# Designing a nanobody against a DUF7147 protein

The starting design is a nanobody that rests its CDR2 and CDR3 loops against a helix and neighboring strands of a DUF7147 domain-containing protein from Bacillales.

Target sequence: MPQQFIELGEGYGDVYELLEIIKTNQERFHQAFILTSTKEDKKVISLAVAFKPVGESKFMPIYICREGIPYHDEQPTKRQKMFEAQIEQLDRKAVVVEIKHSSIFSESKLFYQYLIGILRLNNYIPALA

Starting nanobody: QVQLVESGGGVVQTGDSLMLSCTVSGHIDSNSAIGWFRQTPRKQREFVAAINWRFGLAIYGNSVKGRFTVSRDNAKNMVYLRMNSLKPEDTAVYFCAVSSGGRFKSRKPEGYVYWGQGTQVTVSS

In silico complex, binder last:
């Protein structure tokens, strides 16, 4: 099954858009991700959610807020806590995956192809047939 | 070039249902959202609902959650807003709009590049 990433942005405000999409479309939820990466020696996270396709759509959409939230093991940011809480309301848990930072890729398309590969290899999203 | 035409507005009673339609002509990017906004004379446009054109994922404004449903029919190039349990507070001009298809805030009018002319909905007590 092919996947398509839909960028919401890189800032804290973009997480609110992601949370609303999750809340409104709970029945289509597939998997939630906390994608950790390193930027200039600091850990940051991207938050993403994959949804089931509808009807005759051939693509699984994955909404992402890219690399704008600092990562802390002991004290998650407000945005990370809100994301995790929203996923817990579905009786689900976000999976944590370590990834390369988008800046090492020459263009966004290559970064998202890389992410799809990682998530498929871990069986978090369906592979192609 | 995208053109949007709303229809289905009218005068109804409190508690009634009404369905608005938005006919979309032109090319719509797969990442585009079709949004519904409403406006009363002295207020800024209020976000009502939006639906992603390709994937059908919907979001709603807080004042309409549980009462309104947005849907789309790609084959007919139509987006619908079914409004149930209407209240006098729902009285407004309703607009449909299409987003740019890039990175956007689907709840904000600034994320929408093409707008319809609007259709009046009046809810009597």
């Amino acid at each position: 099954m092919p996947q398509q990433f839909i960028e919401l942005g890189e800032g804290y405000g973009d997480v609110y858009e992601l949370l609303e999409i999750i809340k409104t479309n709970q029945e289509r939820f597939h998997q939630a991700f906390i994608l950790t990466s390193t930027k200039e020696d600091k850990k940051v996270i991207s938050l993403a959610v994959a949804f089931k396709p509808v009807g005759e759509s051939k693509f699984m959409p994955i909404y992402i807020c890219r690399e704008g939230i600092p990562y802390h093991d002991e004290q998650p940011t407000k945005r990370q806590k809100m994301f995790e809480a929203q996923i817990e309301q579905l009786d689900r848990k976000a999976v944590v995956v370590e990834i390369k930072h988008s800046s090492i890729f020459s263009e966004s398309k290559l970064f998202y192809q890389y992410l799809i590969g990682i998530l498929r290899l871990n069986n978090y999203i369906p592979a192609l047939a | 070039q995208v053109q949007l035409v709303e229809s289905g507005g009218g005068v109804v009673q409190t508690g009634d249902s009404l369905m608005l339609s938005c006919t979309v002509s032109g090319h719509i990017d797969s990442n585009s959202a079709i949004g519904w906004f409403r406006q009363t004379p002295r207020k800024q446009r209020e976000f009502v609902a939006a639906i992603n054109w390709r994937f059908g994922l919907a979001i709603y404004g807080n004042s309409v959650k549980g009462r309104f449903t947005v849907s789309r029919d790609n084959a007919k190039n139509m987006v619908y807003l079914r409004m149930n349990s209407l209240k006098p507070e729902d009285t407004a001009v309703y607009f449909c709009a299409v987003s740019s298809g890039g990175r956007f805030k689907s709840r904000k009018p600034e994320g929408y590049v093409y707008w319809g002319q609007g259709t009046q909905v009046t809810v009597s007590s």

Residues are numbered sequentially along each chain, without an antibody scheme. Every structure and binding effect described here is a prediction, and none has been measured.

In CDR2, Phe55 and Leu57 cover a largely hydrophobic patch formed by the target's Ile6, Phe51, Phe59, Pro61 and Tyr63. In CDR3, Arg103, Lys105 and Arg107 form salt bridges with the target's Glu7, Asp14 and Glu20, respectively. Each step alters the template, meaning the best design so far.

## The charged edge and the hydrophobic patch

Step 1, K105V, is strongly disfavored by the calculation. The binder's Lys105 pairs with the target's Asp14, and with valine the complex has no reliable pose. A short, uncharged side chain cannot form that salt bridge, which probably accounts for the loss.

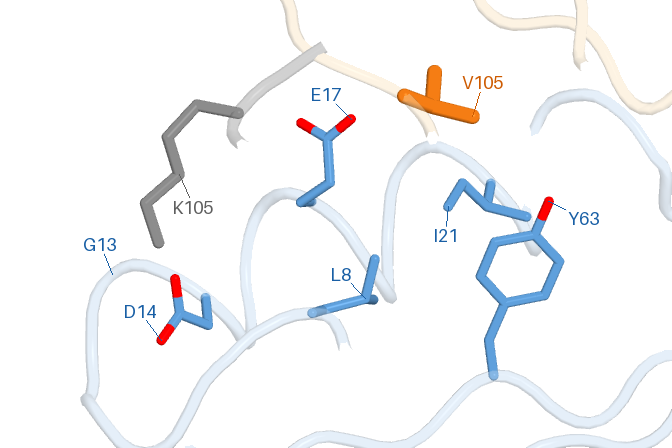
K105V laid onto the earlier design's pose near target Asp14 and Glu17, with the old side chain gray, the new one orange and target residues blue. Each close-up shows one of several predicted models, with close polar atoms joined by dashes; the text counts only contacts that most of the models share.

Step 2 combines N31M and F55Y, and predicted affinity falls. In CDR1, Asn31 hydrogen-bonds to the target's Gln4, whereas methionine leans on Ile6. Tyr55 keeps most of the phenylalanine's packing and bonds to Gln4 itself. This pair alone cannot show which substitution is costly.

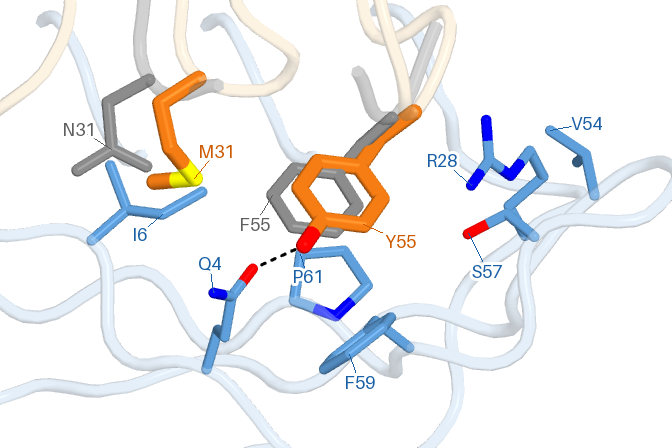
N31M and F55Y beside target Gln4, Ile6, Phe59 and Pro61.

With L57Q and K105I in step 3, the design is predicted to bind far worse. No dependable pose emerges. The variant again removes the charge facing the target's Asp14, and it puts a polar amide where Leu57 meets the target's Phe51, Pro61 and Tyr63. Either could be damaging.

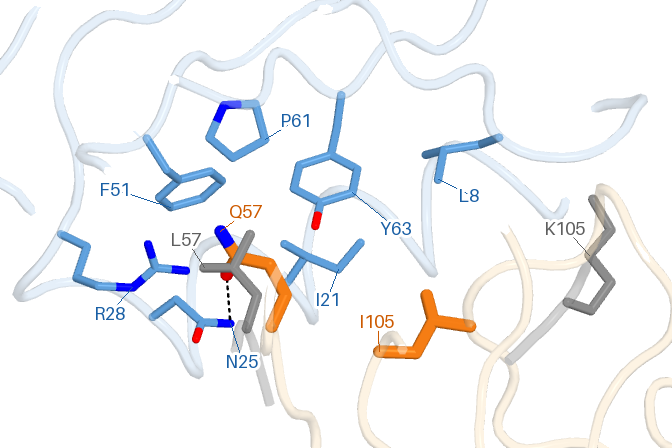
L57Q and K105I, with target Asn25, Phe51, Pro61 and Tyr63.

## The CDR2 loop and its surroundings

Step 4 pairs R54M with S106M and is predicted to boost binding, so it becomes the template. Arg54 touches the target's Gln4 and Phe59, while Met54 lies against the target's Met1. The binder's Phe55 also turns to Met1, leaving Gln4, Ile6 and Phe59. In CDR3, Met106 keeps the backbone hydrogen bond to the target's Glu17 but lacks serine's side-chain bond. The new nonpolar contact may help, though the credit cannot be divided.

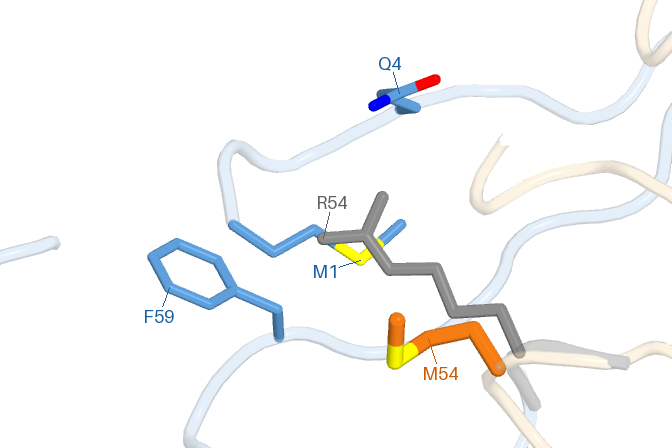
R54M near target Met1, Gln4 and Phe59.

In step 5, M54G makes predicted affinity fall sharply. Glycine gives up the contact with the target's Met1 and only grazes Ser57, while the binder's Phe55 returns to Ile6 and Phe59. Position 54 seems to need a side chain, either for packing or because glycine makes the loop too flexible.

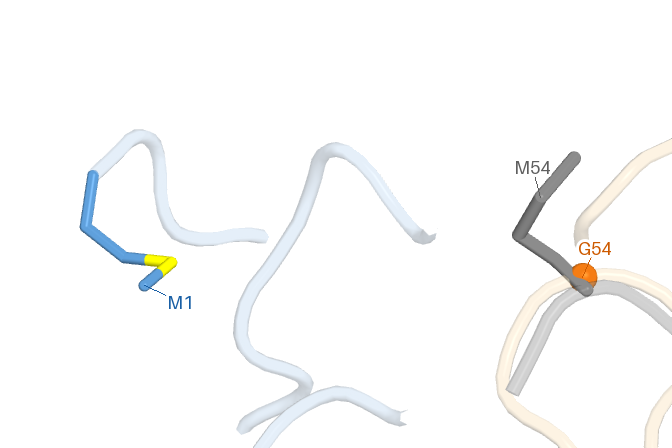
M54G beside target Met1.

Step 6, L57I with A58I, leaves predicted affinity about the same, and the template stays. Ile57 keeps the target's Asn25, Phe51 and Tyr63 but loses Arg28 and Pro61. Ile58 retains the backbone bond to Asn25 and adds contact with Thr24. The binder's Met54 and Phe55 leave Met1, and Phe55 resumes its starting contacts.

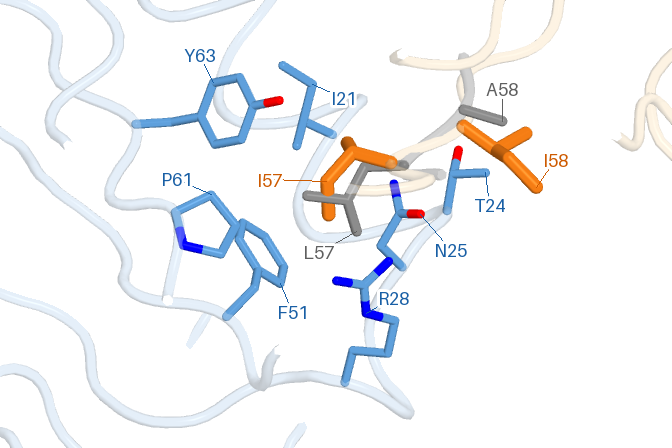
L57I and A58I among target Thr24, Asn25, Phe51 and Tyr63.

The calculation disfavors N52Q in step 7. The binder's Asn52 hardly reaches the target's Ile6 and Tyr63, and the longer glutamine gains a hydrogen bond to Tyr63. That bond may not repay the cost of removing water from an amide beside a hydrophobic patch. The Met1 contacts disappear here too.

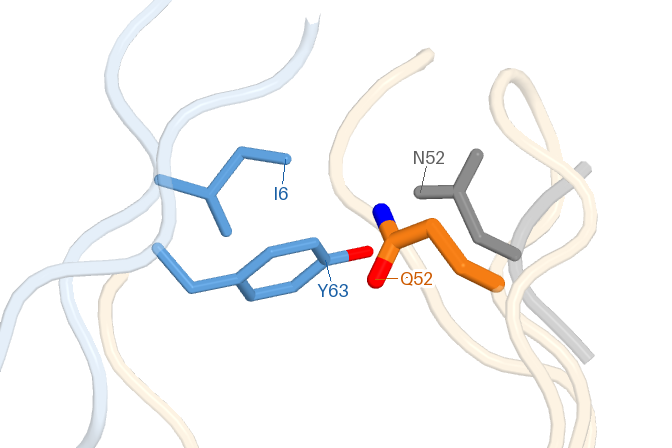
N52Q next to target Ile6 and Tyr63.

Step 8 brings F55S and I59T, which are predicted to diminish binding severely. In the template, Phe55 rests on the target's Met1 and Pro61, and Ile59 on Glu20 and Ile21 of the helix. Both become small and polar, and the model finds no convincing pose, plausibly because so much nonpolar surface is gone.

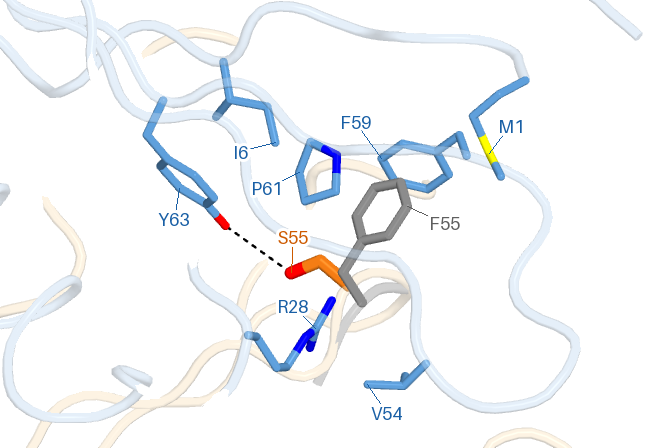
F55S with target Met1, Phe59 and Pro61.

For step 9, A58P with K108R, predicted affinity drops. Pro58 still makes the backbone bond to the target's Asn25, and neither residue at binder position 108 holds a steady contact. Beyond the now familiar loss of Met1, the contacts offer no explanation, although proline may strain the loop.

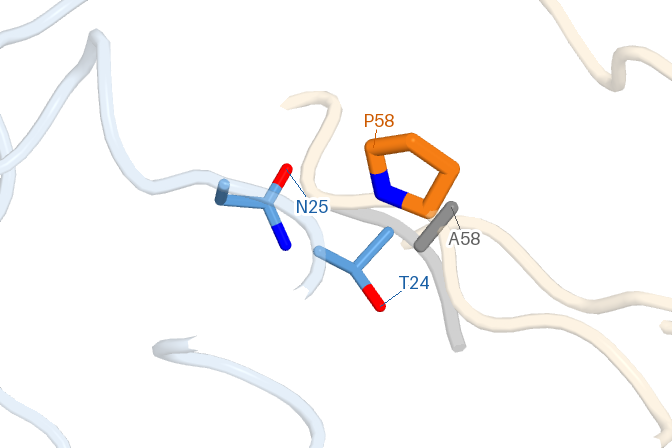
A58P beside target Thr24 and Asn25.

## The binder residues around target Tyr63

N52T and L57V, in step 10, are heavily disfavored by the calculation. The pose becomes uncertain. Valine is shorter than Leu57 and may underfill the space by the target's Phe51 and Tyr63, while threonine at 52 offers little reach to compensate.

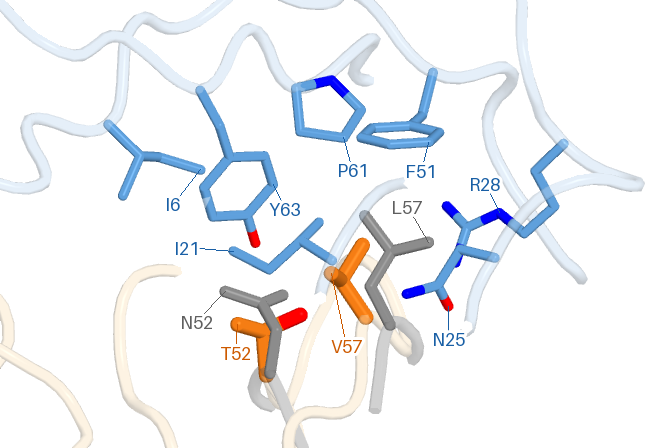
N52T and L57V near target Ile6, Phe51 and Tyr63.

The step 11 variant, L57N with R103L, is predicted to bind much worse. Asn57 hydrogen-bonds to the target's Tyr63 but loses Arg28, Phe51 and Pro61. Leu103 still touches the target's Glu7 and Leu8, without arginine's salt bridge to Glu7 or its contact with Gly9. Removing a positive charge near the target's Arg66 apparently does not offset these losses.

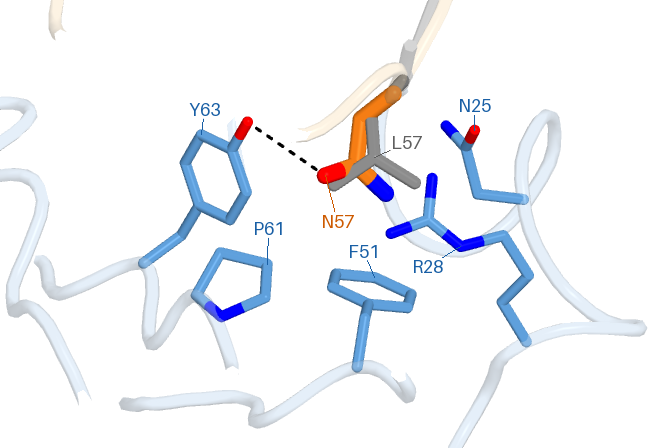
L57N among target Asn25, Phe51, Pro61 and Tyr63.

Step 12 joins N52Y to L57I, and predicted affinity rises, making this the new template. Tyr52 lies against the target's Ile6 and Tyr63, which asparagine only brushes. Ile57 holds all of leucine's partners except Pro61. Phe55 returns to its starting contacts, and the Met1 contacts and Met106's bond to the target's Glu17 are lost. Since L57I brings no gain in step 6, the aromatic ring is the likelier source of improvement, though it is never tested alone.

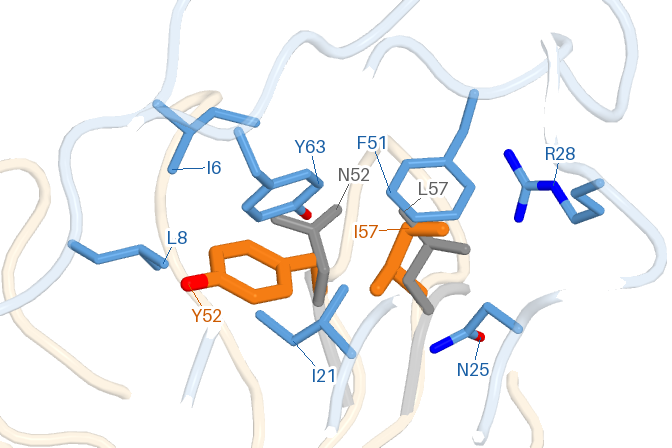
N52Y and L57I against target Ile6, Phe51 and Tyr63.

## The rim of the interface

Step 13, A58I with F104Y, makes no appreciable difference to predicted binding and is not kept. Ile58 again reaches the target's Thr24, while Tyr104 loses phenylalanine's faint contact with Gly9. The binder's Asn31 also lets go of Gln4, and its Lys105 loses a salt bridge that the template makes with Glu10. Gains and losses may simply balance.

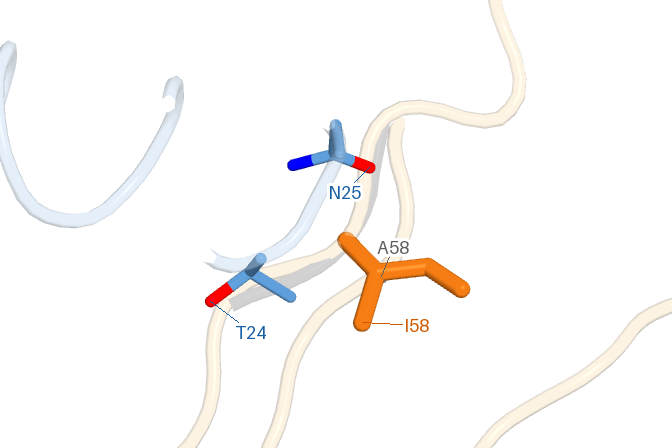
A58I beside target Thr24 and Asn25.

Tried alone in step 14, F55Y leaves predicted affinity essentially unchanged, so phenylalanine stays. Both rings cover the target's Gln4, Ile6, Phe59 and Pro61. The binder's Arg103 gains a bond to the backbone of Gly9, while its Ser30 and Asn31 lose theirs to Gln4. The tolerated hydroxyl points toward N31M as the problem in step 2, although the template differs.

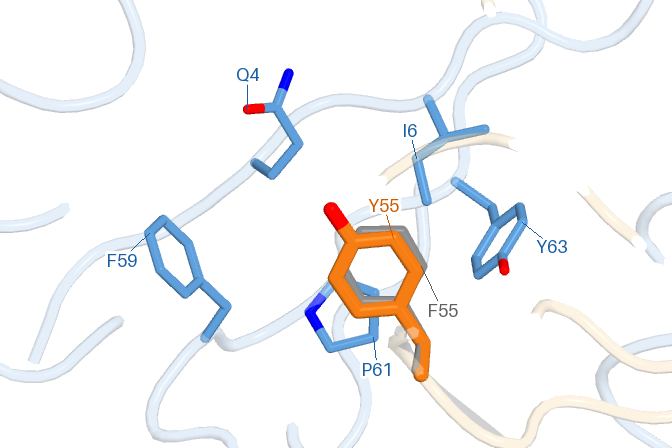
F55Y over target Gln4, Ile6, Phe59 and Pro61.

A58K, in step 15, is favored by the calculation and enters the template. Lysine keeps alanine's backbone bond to the target's Asn25 and adds no steady contact, while the binder's Lys105 loses its bridge to Glu10. The contacts do not explain the gain. Longer-range attraction to the target's acidic helix is one possibility.

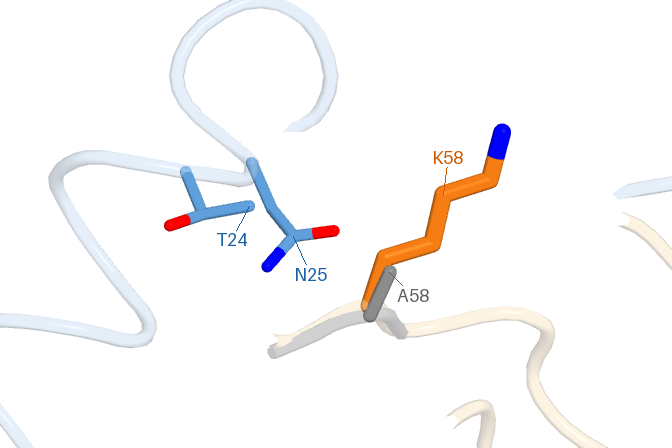
A58K beside target Thr24 and Asn25.

Step 16 introduces S30N and Y52E, and predicted affinity falls steeply. Asn30 lacks serine's hydrogen bond to the target's Gln4, and the binder's Asn31 loses that partner too. Glu52 trades packing on Ile6 and Tyr63 for a hydrogen bond to Tyr63, and the binder's Ile59 comes away from Glu20. As in step 7, a polar bond seems a poor fit here, though S30N may share the blame.

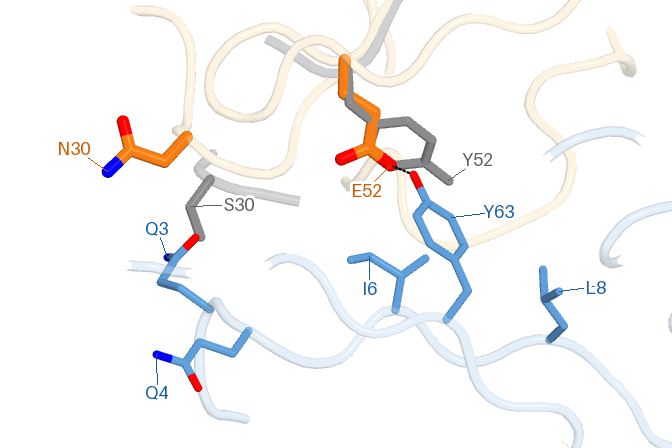
S30N and Y52E near target Gln4, Ile6 and Tyr63.

## What the target asks of a binder

The best design is the one from step 15, carrying N52Y, R54M, L57I, A58K and S106M. It has a confidently modelled interface and is predicted to bind far better than the starting nanobody.

Final nanobody: QVQLVESGGGVVQTGDSLMLSCTVSGHIDSNSAIGWFRQTPRKQREFVAAIYWMFGIKIYGNSVKGRFTVSRDNAKNMVYLRMNSLKPEDTAVYFCAVSSGGRFKMRKPEGYVYWGQGTQVTVSS

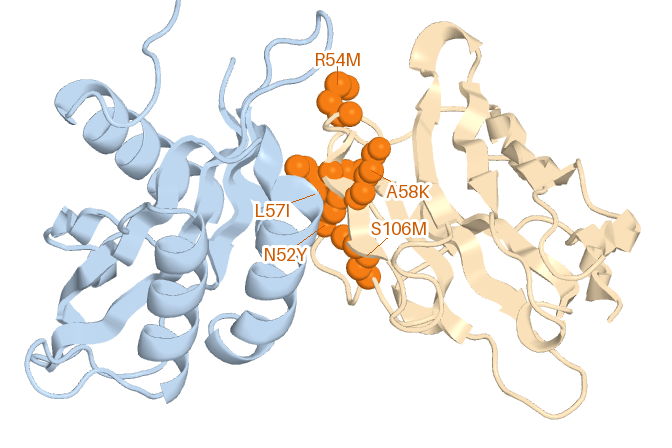
The whole final complex, with the target pale blue, the binder pale orange and side chains that differ from the start as orange spheres.

The predictions favor a hydrophobic CDR2 over the target's strands. That means tyrosine at binder position 52 against Ile6 and Tyr63, an aromatic ring at 55 over Phe59 and Pro61, and leucine or isoleucine at 57 against Phe51. Ile59 rests on the helix, where the CDR2 backbone bonds to the target's Asn25 and Arg28. Lysine is preferred at 58, and methionine over glycine at 54, though neither side chain holds a steady contact in the final model.

Around this core, the predictions favor positive charge. The binder's Lys105 pairs with the target's Asp14, Arg107 with Glu17 and the framework's Lys65 with Glu20, while Arg103 lies along Glu7 to Gly9. The small polar Ser30 and Asn31 bond to the target's Gln4.

The calculations argue against removing the charge at 105, placing glycine at 54, or putting glutamine at 52. Evidence from paired substitutions also cautions against glutamate at 52, proline at 58, and small or polar replacements at 55, 57 and 59. Every variant that gains a hydrogen bond to the target's Tyr63 is predicted to bind worse, which suggests covering that ring with nonpolar surface instead.